The target is the aryl-sulfate sulfotransferase of Undibacter mobilis, possibly a single domain of it.

Target sequence: MNSAITKRSVLINGHKTSISLEDMFWHALKDIAAVQRVSATALLVQINQTRGATNLSSAVRQFVMAYYINLVSDLRKSLTPGARAA

Starting minibinder sequence: SKEEARIYKRLVELTSALIGKMGSKKAEELLKKFFKALGELDDDEALAYMEKWLKLIMAFVEAPPEEKEEAEEAIEKFVEELEEEAKKKSN

Predicted structure:
């Protein structure tokens, strides 16, 4: 269930692009977009600009994973005695 | 904390979705071993291991079918090495 991949059509810079993502990753992308107060499309445009040779689906997976890894890092730093959140 | 636990749970769920192709039981066992061993490390070491682990996971996801087994073995080896390192720190 959580590993189910759905192919979605998205519009990036005026071009229809296909993205095949696990449903969980698509929902996480939307959650991150909401936190950052941008649309999911705007976030995809940002990811697409920085992906280089990586396909869009893989770039999104990397972005989502890196986001949550950094959240853990930030929380660990804020729990250290004497440290303050940046 | 409850917020930290929620974020870890989310990260485990997302990672499981990426490596579930290894077989659900194997993927779960690797994730449990990794996060248990990670918990024995201080914060800076843990972050470094999480970043390397992410690179190995993405290499598995992106590997062509003929290279999947080698990529899977790399993850297994990494987790074993981490477990050995964690044991040294707990002794």
């Amino acid at each position: 269930m959580n590993s189910a991949i759905t192919k979605r059509s998205v519009l990036i810079n005026g071009h229809k692009t296909s993205i095949s993502l696990e449903d969980m990753f698509w929902h996480a992308l939307k959650d991150i977009a909401a936190v950052q107060r941008v649309s999911a499309t705007a976030l995809l445009v940002q990811i697409n600009q920085t992906r280089g040779a990586t396909n869009l689906s893989s770039a999104v997976r990397q972005f989502v994973m890196a986001y949550y890894i950094n959240l853990v890092s930030d929380l660990r730093k804020s729990l250290t005695p004497g440290a303050r959140a940046a | 904390s409850k917020e930290e636990a929620r974020i870890y749970k989310r990260l485990v769920e997302l990672t499981s979705a990426l490596i579930g192709k290894m077989g659900s039981k194997k993927a779960e066992e690797l994730l449990k071993k990794f996060f248990k061993a990670l918990g024995e490390l201080d914060d800076d070491e843990a972050l470094a291991y999480m970043e390397k682990w992410l690179k190995l996971i993405m290499a598995f996801v992106e590997a062509p079918p003929e290279e999947k087994e080698e990529a899977e073995e790399a993850i297994e080896k990494f987790v074993e090495e981490l477990e050995e390192e964690a044991k040294k720190k707990s002794n």

Every structure here is modelled, and every effect on binding comes from a calculation rather than an experiment.

The first mutant combines Y8L, R10I and M58S, and is predicted to weaken binding. In the starting design, the binder's Y8 hydrogen-bonds to target R76, its R10 forms a salt bridge with target D31, and its M58 lies against target R61 and Q62. The mutant cannot be placed reliably on the target. Leucine and isoleucine cannot make those polar bonds, and serine is much shorter than methionine, so any of the swaps could be responsible. The starting design remains the parent sequence, on which each mutant is built until a better one replaces it.

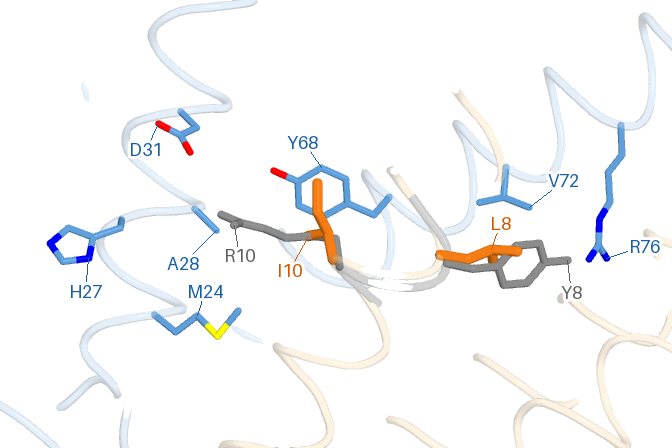
R10I and Y8L near target D31, Y68, V72 and R76, with old side chains in gray, new ones in orange and target residues in blue. These views use one predicted model apiece and draw its polar contacts as dashes; only those that persist from model to model count as bonds in the text.

With L18M, predicted affinity falls sharply. L18, in the binder's first helix, rests against target F25, R61 and M65, whereas the mutant has no dependable binding mode. Methionine is just as nonpolar, so the site may depend on the compact, branched shape of leucine.

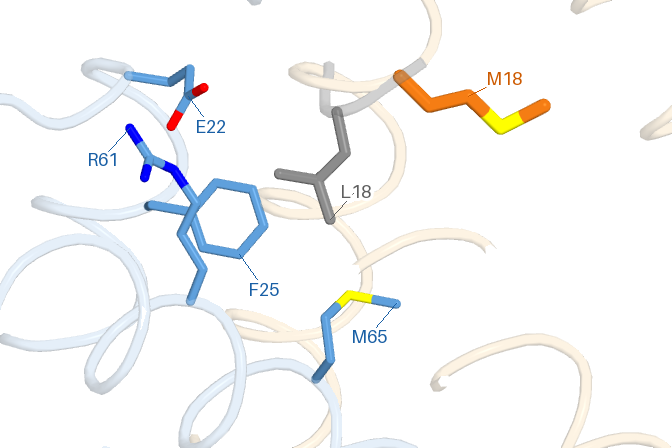
L18M, laid onto the earlier design's pose, with target E22, F25, R61 and M65.

Pairing L14V with L18F is predicted to destabilize the complex severely. The binder's L14 sits one helical turn from L18, in a hydrophobic patch formed by target M24, F25, V64, M65 and Y68. The mutant's position on the target is uncertain. Valine may leave a gap and phenylalanine may crowd its neighbors, but the two effects cannot be separated.

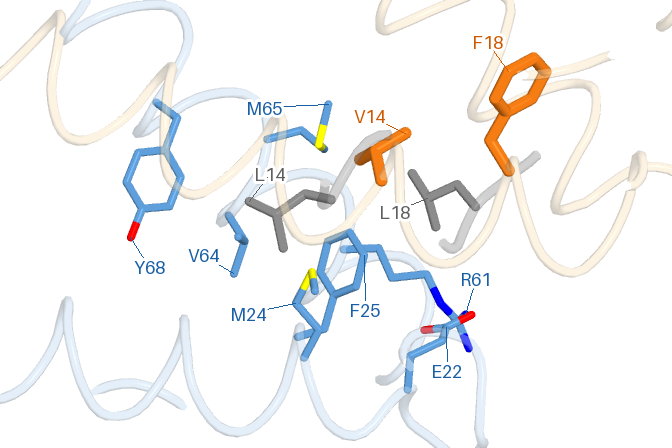
L14V and L18F, laid onto the earlier design's pose, with target M24, F25, R61, V64, M65 and Y68.

M50F, in the binder's third helix, is predicted to weaken binding. The methionine touches target I69, but the phenylalanine makes no lasting contact. Nearby, binder Y8 loses its hydrogen bond to target R76, and binder L47 replaces D43 in leaning on that arginine. A rigid ring seems a poor substitute for a flexible chain here.

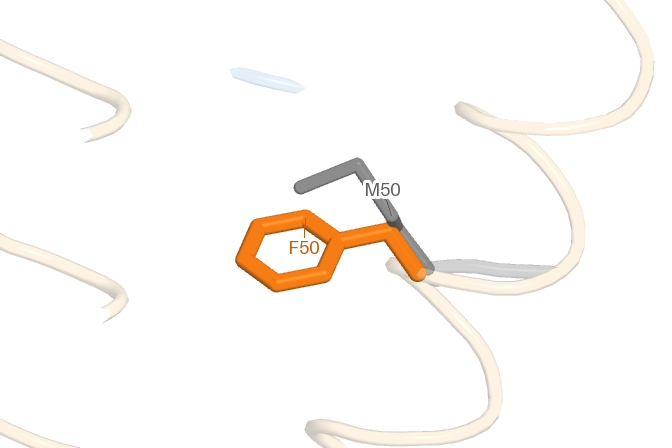
M50F, with the old binder laid onto the new pose and no target residue near enough to draw.

A46Q leaves predicted affinity essentially unchanged. Both alanine and glutamine only graze target R76, so the longer, polar side chain appears to find nothing useful to do. The swap is not kept.

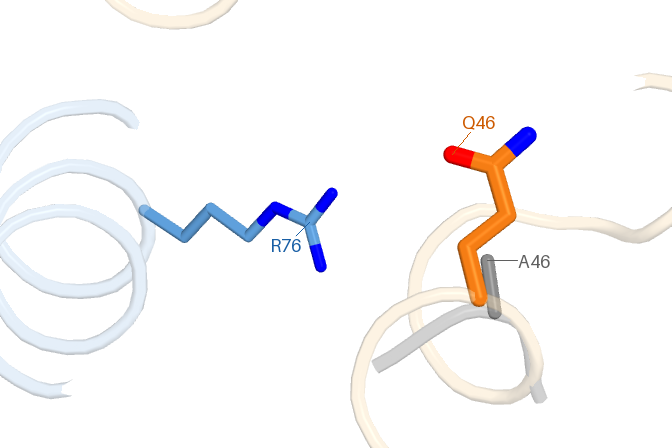
A46Q beside target R76, with the old binder laid onto the new pose.

When E13K and L14F are made together, predicted affinity decreases steeply. In the parent sequence, E13 lies against target M24 and L14 fills the adjoining hydrophobic patch. The mutant yields no trustworthy model of the complex. A bulky ring in so surrounded a position is a plausible cause, although the charge reversal beside it may contribute.

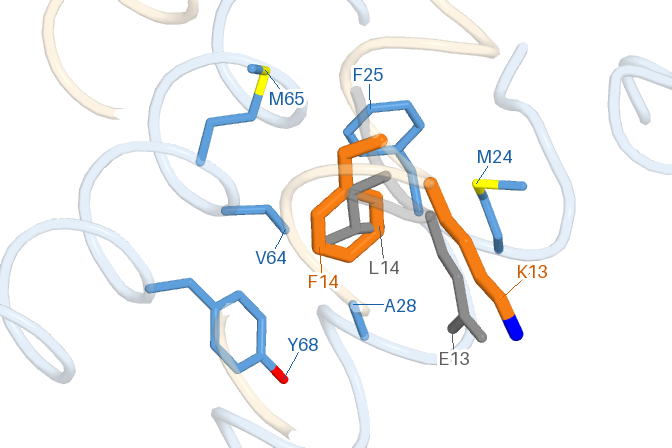
L14F and E13K with target M24, F25, A28, V64, M65 and Y68.

The triple mutant E3R, L14M, L18Y is predicted to weaken binding greatly. It reverses the charge of binder E3, which touches target L75, and replaces both leucines that meet target F25 and M65. No clear binding mode emerges. Neither leucine gives way to a charged residue, which hints that shape matters, but no single swap can be blamed.

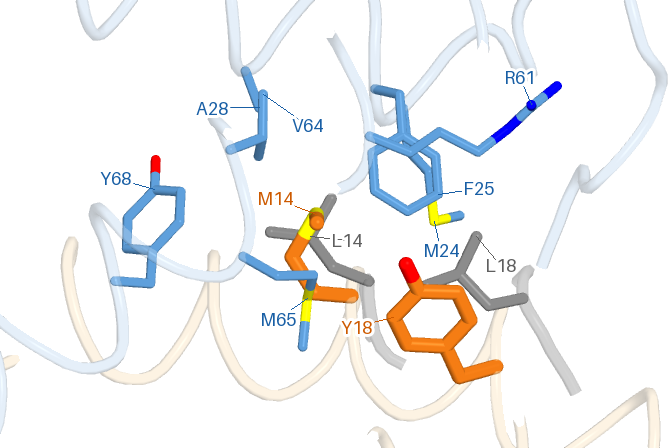
L14M and L18Y with target M24, F25, A28, R61, V64, M65 and Y68.

Combining T15L, L18K and M58Y also brings a large fall in predicted affinity. Before the swaps, binder T15 just brushes target M65, while binder L18 and M58 both touch target R61. Afterwards the binder has no reliable placement. Lysine would bring a positive charge to a largely nonpolar site beside that arginine, though the two enlarged side chains could also interfere. The parent sequence is still the starting design.

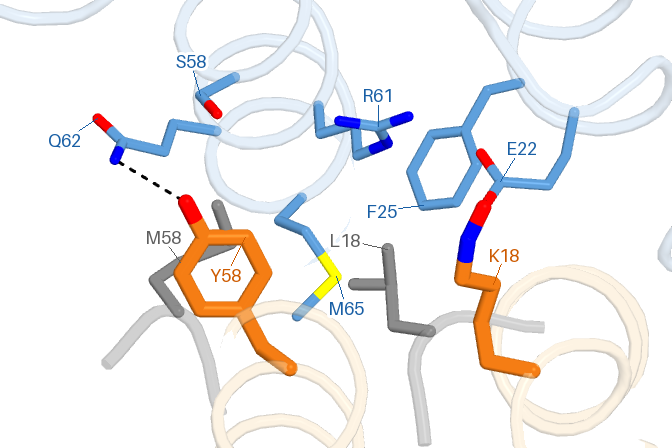
L18K and M58Y with target E22, F25, S58, R61, Q62 and M65.

The mutant carrying E4L, E13Q and T15S is predicted to strengthen binding. The swapped residues do little directly: L4 only skims target L75, Q13 touches target M24 as the glutamate did, and S15 gives up the threonine's faint contact with target M65. The binder as a whole shifts, however. Its A17 reaches target F25 and its L47 meets target L75 and R76, while its I7 and Y8 leave target V72 and its E3 leaves target L75. The gain may come from this reseating, and it cannot be assigned to one swap. This mutant becomes the parent sequence.

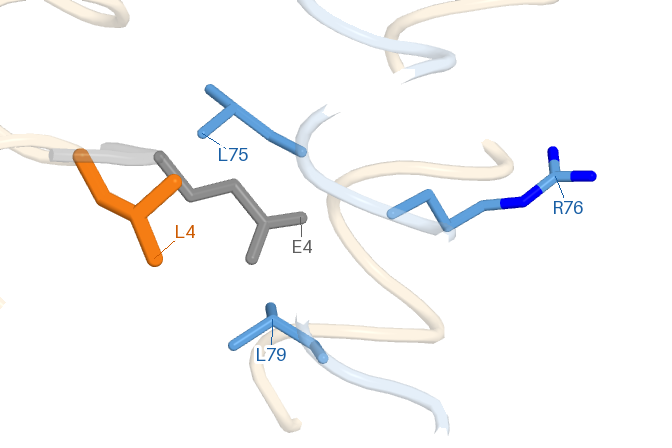
E4L with target L75, R76 and L79.

L14E is predicted to destabilize the new complex badly. In the shifted arrangement, binder L14 still nestles among target M24, F25, M65 and Y68, but with glutamate the model cannot settle on a binding mode. Burying a carboxylate among nonpolar side chains means stripping away its water with little in return, which probably explains much of the loss.

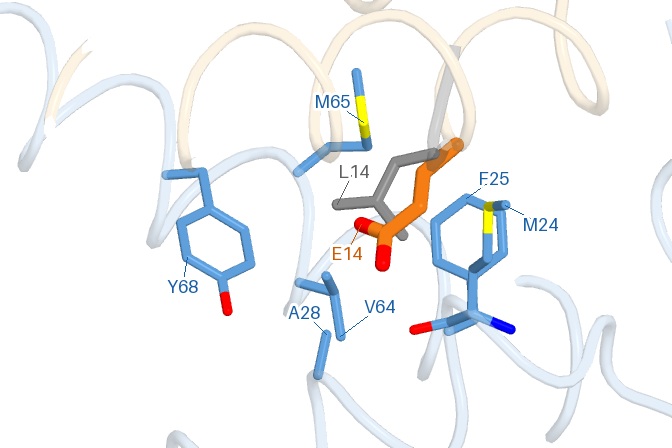
L14E with target M24, F25, A28, V64, M65 and Y68.

With L14Q, predicted affinity again falls a long way. The leucine's hydrophobic contacts are replaced by no arrangement that can be trusted. Glutamine is neutral, so charge cannot be the whole problem: this patch seems to reject polar groups more generally.

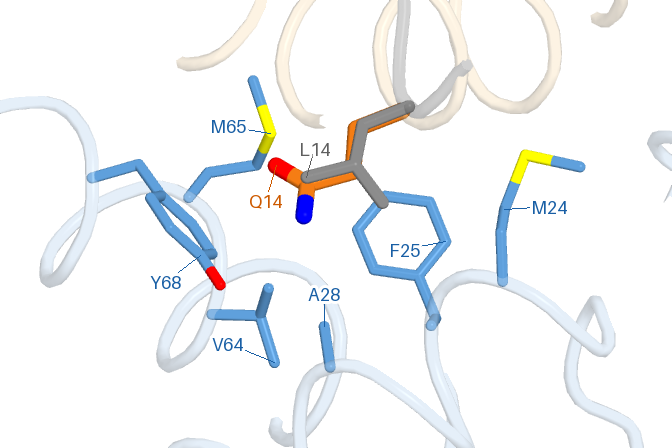
L14Q with target M24, F25, A28, V64, M65 and Y68.

Predicted affinity rises with E3Y. Since the shift, the glutamate near the start of the binder's first helix has had no consistent partner, whereas tyrosine lies against target L75. An aromatic ring offers a broad nonpolar face to a leucine, and at the edge of the interface its hydroxyl can probably stay in water. Y3 joins the parent sequence.

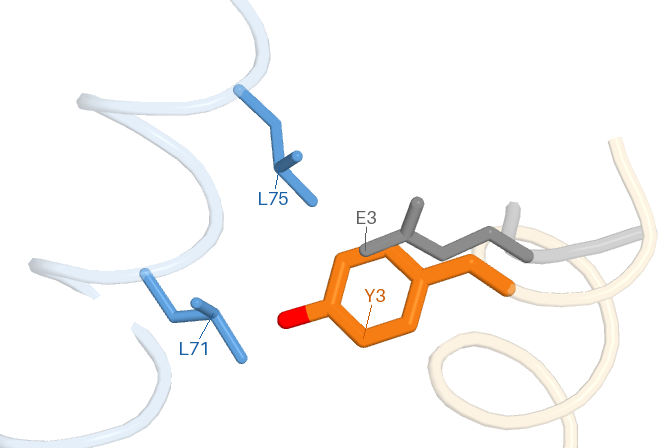
E3Y with target L71 and L75.

L18R is predicted to weaken binding markedly. The leucine touches target F25 and M65. Arginine keeps F25 but loses M65, and it reaches target R61, bringing two positive charges close together. Binder R10 gains a hydrogen bond to target Y68, which does not make up the difference. The loss of leucine's close fit, compounded by repulsion, is the likely cause.

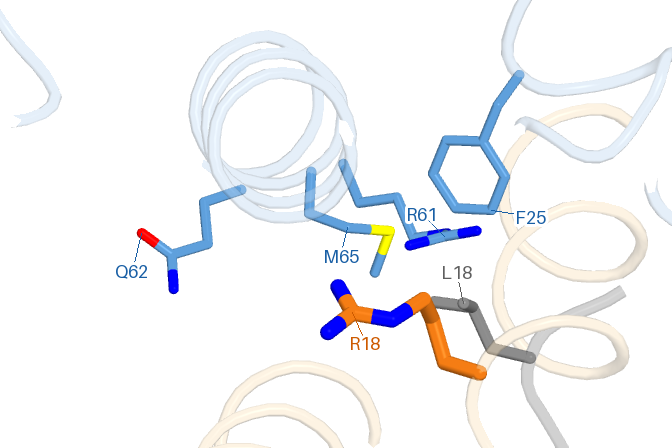
L18R with target F25, R61, Q62 and M65.

For L54M, predicted affinity decreases. In the binder's third helix, L54 contacts target M65 and I69. Methionine keeps both and adds target Y68, and binder I7 picks up target L75, while binder M50 loses target V72. These contacts do not readily explain the result, and they show that touching more residues need not mean a better fit. Leucine stays.

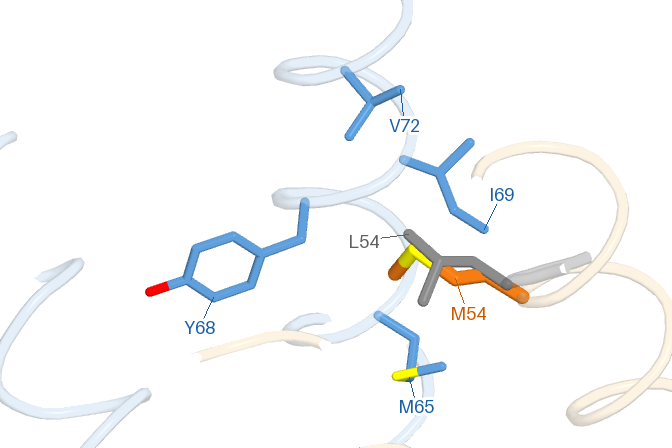
L54M with target M65, Y68, I69 and V72.

L18W is predicted to destabilize the complex, though less drastically than arginine. Tryptophan preserves the leucine's contacts with target F25 and M65 and adds target R61, which binder K21 now touches too. In the third helix, however, binder L54 loses target M65 and binder M58 loses target Q62. The large ring may cover the site adequately while disturbing the neighboring helix. Since methionine fares worse, size alone does not account for the preference at this position.

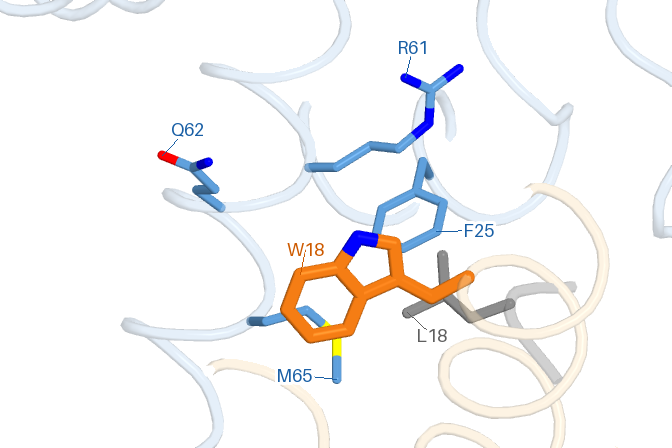
L18W with target F25, R61, Q62 and M65.

Together, G20K and E62N are predicted to stabilize the complex. Binder G20 has no regular contact, and the lysine just reaches target S3. Binder N62 hydrogen-bonds to target Q62, as the glutamate already does in the parent sequence, and binder R10 gains a hydrogen bond to target Y68. Replacing glycine may steady the first helix, and an amide is a natural partner for glutamine, but neither swap is tested alone. Both are carried forward.

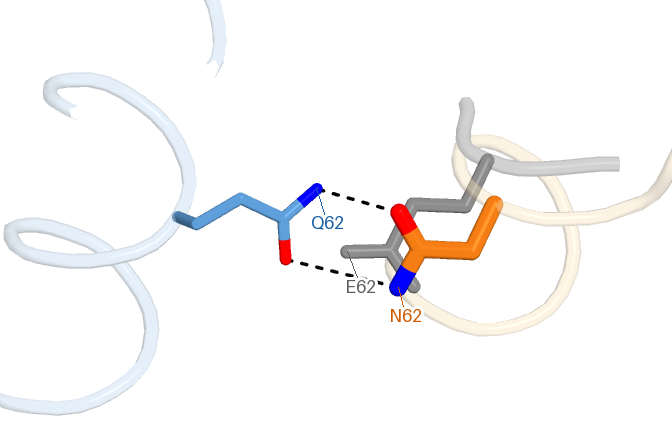
E62N with target Q62.

L14K causes a large decrease in predicted affinity. Where leucine fits among target M24, F25, M65 and Y68, lysine leaves the binder without a credible placement. Its long aliphatic stem evidently does not compensate for its charged tip. Negative, neutral polar and positive side chains have now all fared poorly here, consistent with a need for a nonpolar one.

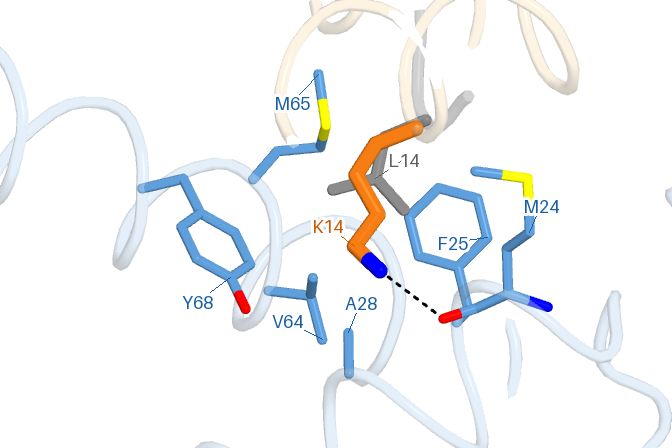
L14K with target M24, F25, A28, V64, M65 and Y68.

Q13E, which restores the starting residue, makes no appreciable difference to predicted affinity. Either side chain lies against target M24, probably through the methylene groups they share. This suggests that the earlier three-swap gain owes little to position 13, although the surrounding sequence has since changed. The parent sequence keeps glutamine.

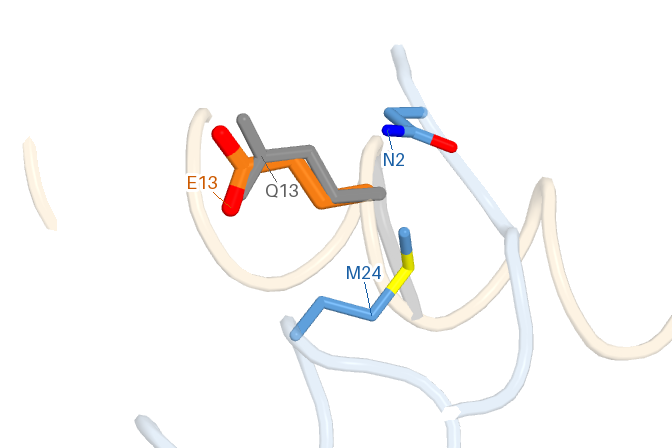
Q13E with target N2 and M24.

With K21R, predicted affinity increases. The lysine holds no persistent contact, while the arginine lies against target R61 despite their like charges. Binder L14 also regains target V64, and binder A17 meets target F25. Flat guanidinium groups can stack when water is close enough to screen them, which may be why this pairing is tolerated at position 21 while arginine at the more central position 18 is not. The swap is kept.

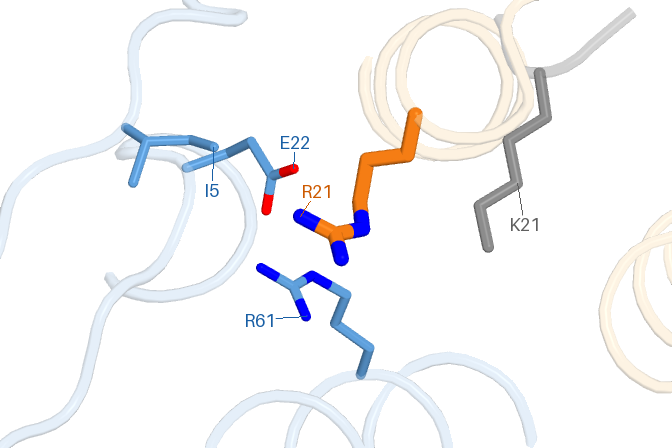
K21R with target I5, E22 and R61, the old binder laid onto the new pose.

That mutant is the best design overall. It carries E3Y, E4L, E13Q, T15S, G20K, K21R and E62N, has a confidently modelled interface, and is predicted to bind much more strongly than the starting design.

Final sequence: SKYLARIYKRLVQLSSALIKRMGSKKAEELLKKFFKALGELDDDEALAYMEKWLKLIMAFVNAPPEEKEEAEEAIEKFVEELEEEAKKKSN

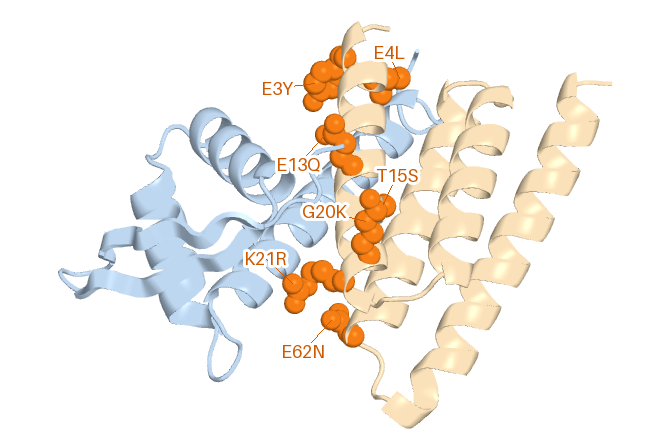
The whole final complex, with the target in pale blue, the binder in pale orange and the side chains that differ from the start as orange spheres.

For this target, the predictions favor a leucine core on the binder's first helix. L14 fills the patch formed by target M24, F25, V64, M65 and Y68, and L18 covers target F25, R61 and M65. Every mutant that changes either leucine loses predicted affinity. Polar and charged residues are best avoided at both positions, and at position 18 even methionine and tryptophan fall short. Beside this core, binder L11 and A17 add nonpolar contacts, and binder R10 forms a salt bridge with target D31 and a hydrogen bond with target Y68, although its contribution is never isolated.

On the third helix, the models favor aliphatic side chains, with binder L47 against target L75, R76 and L79, binder M50 against target V72, binder L54 against target I69 and binder M58 against target M65. Phenylalanine at position 50 and methionine at position 54 are both disfavored. Binder E51 supplies a salt bridge to target R76 in the final model.

The predicted gains come from the margins: an aromatic ring at binder position 3 for target L75, and arginine at binder position 21 alongside target R61. Binder K20 and N62, favored as a pair, end up hydrogen-bonded to target S3 and Q62, while positions 13 and 46 are indifferent to the single swaps tried. Overall, the predictions favor leaving the close-fitting hydrophobic center intact and adding contacts around its rim.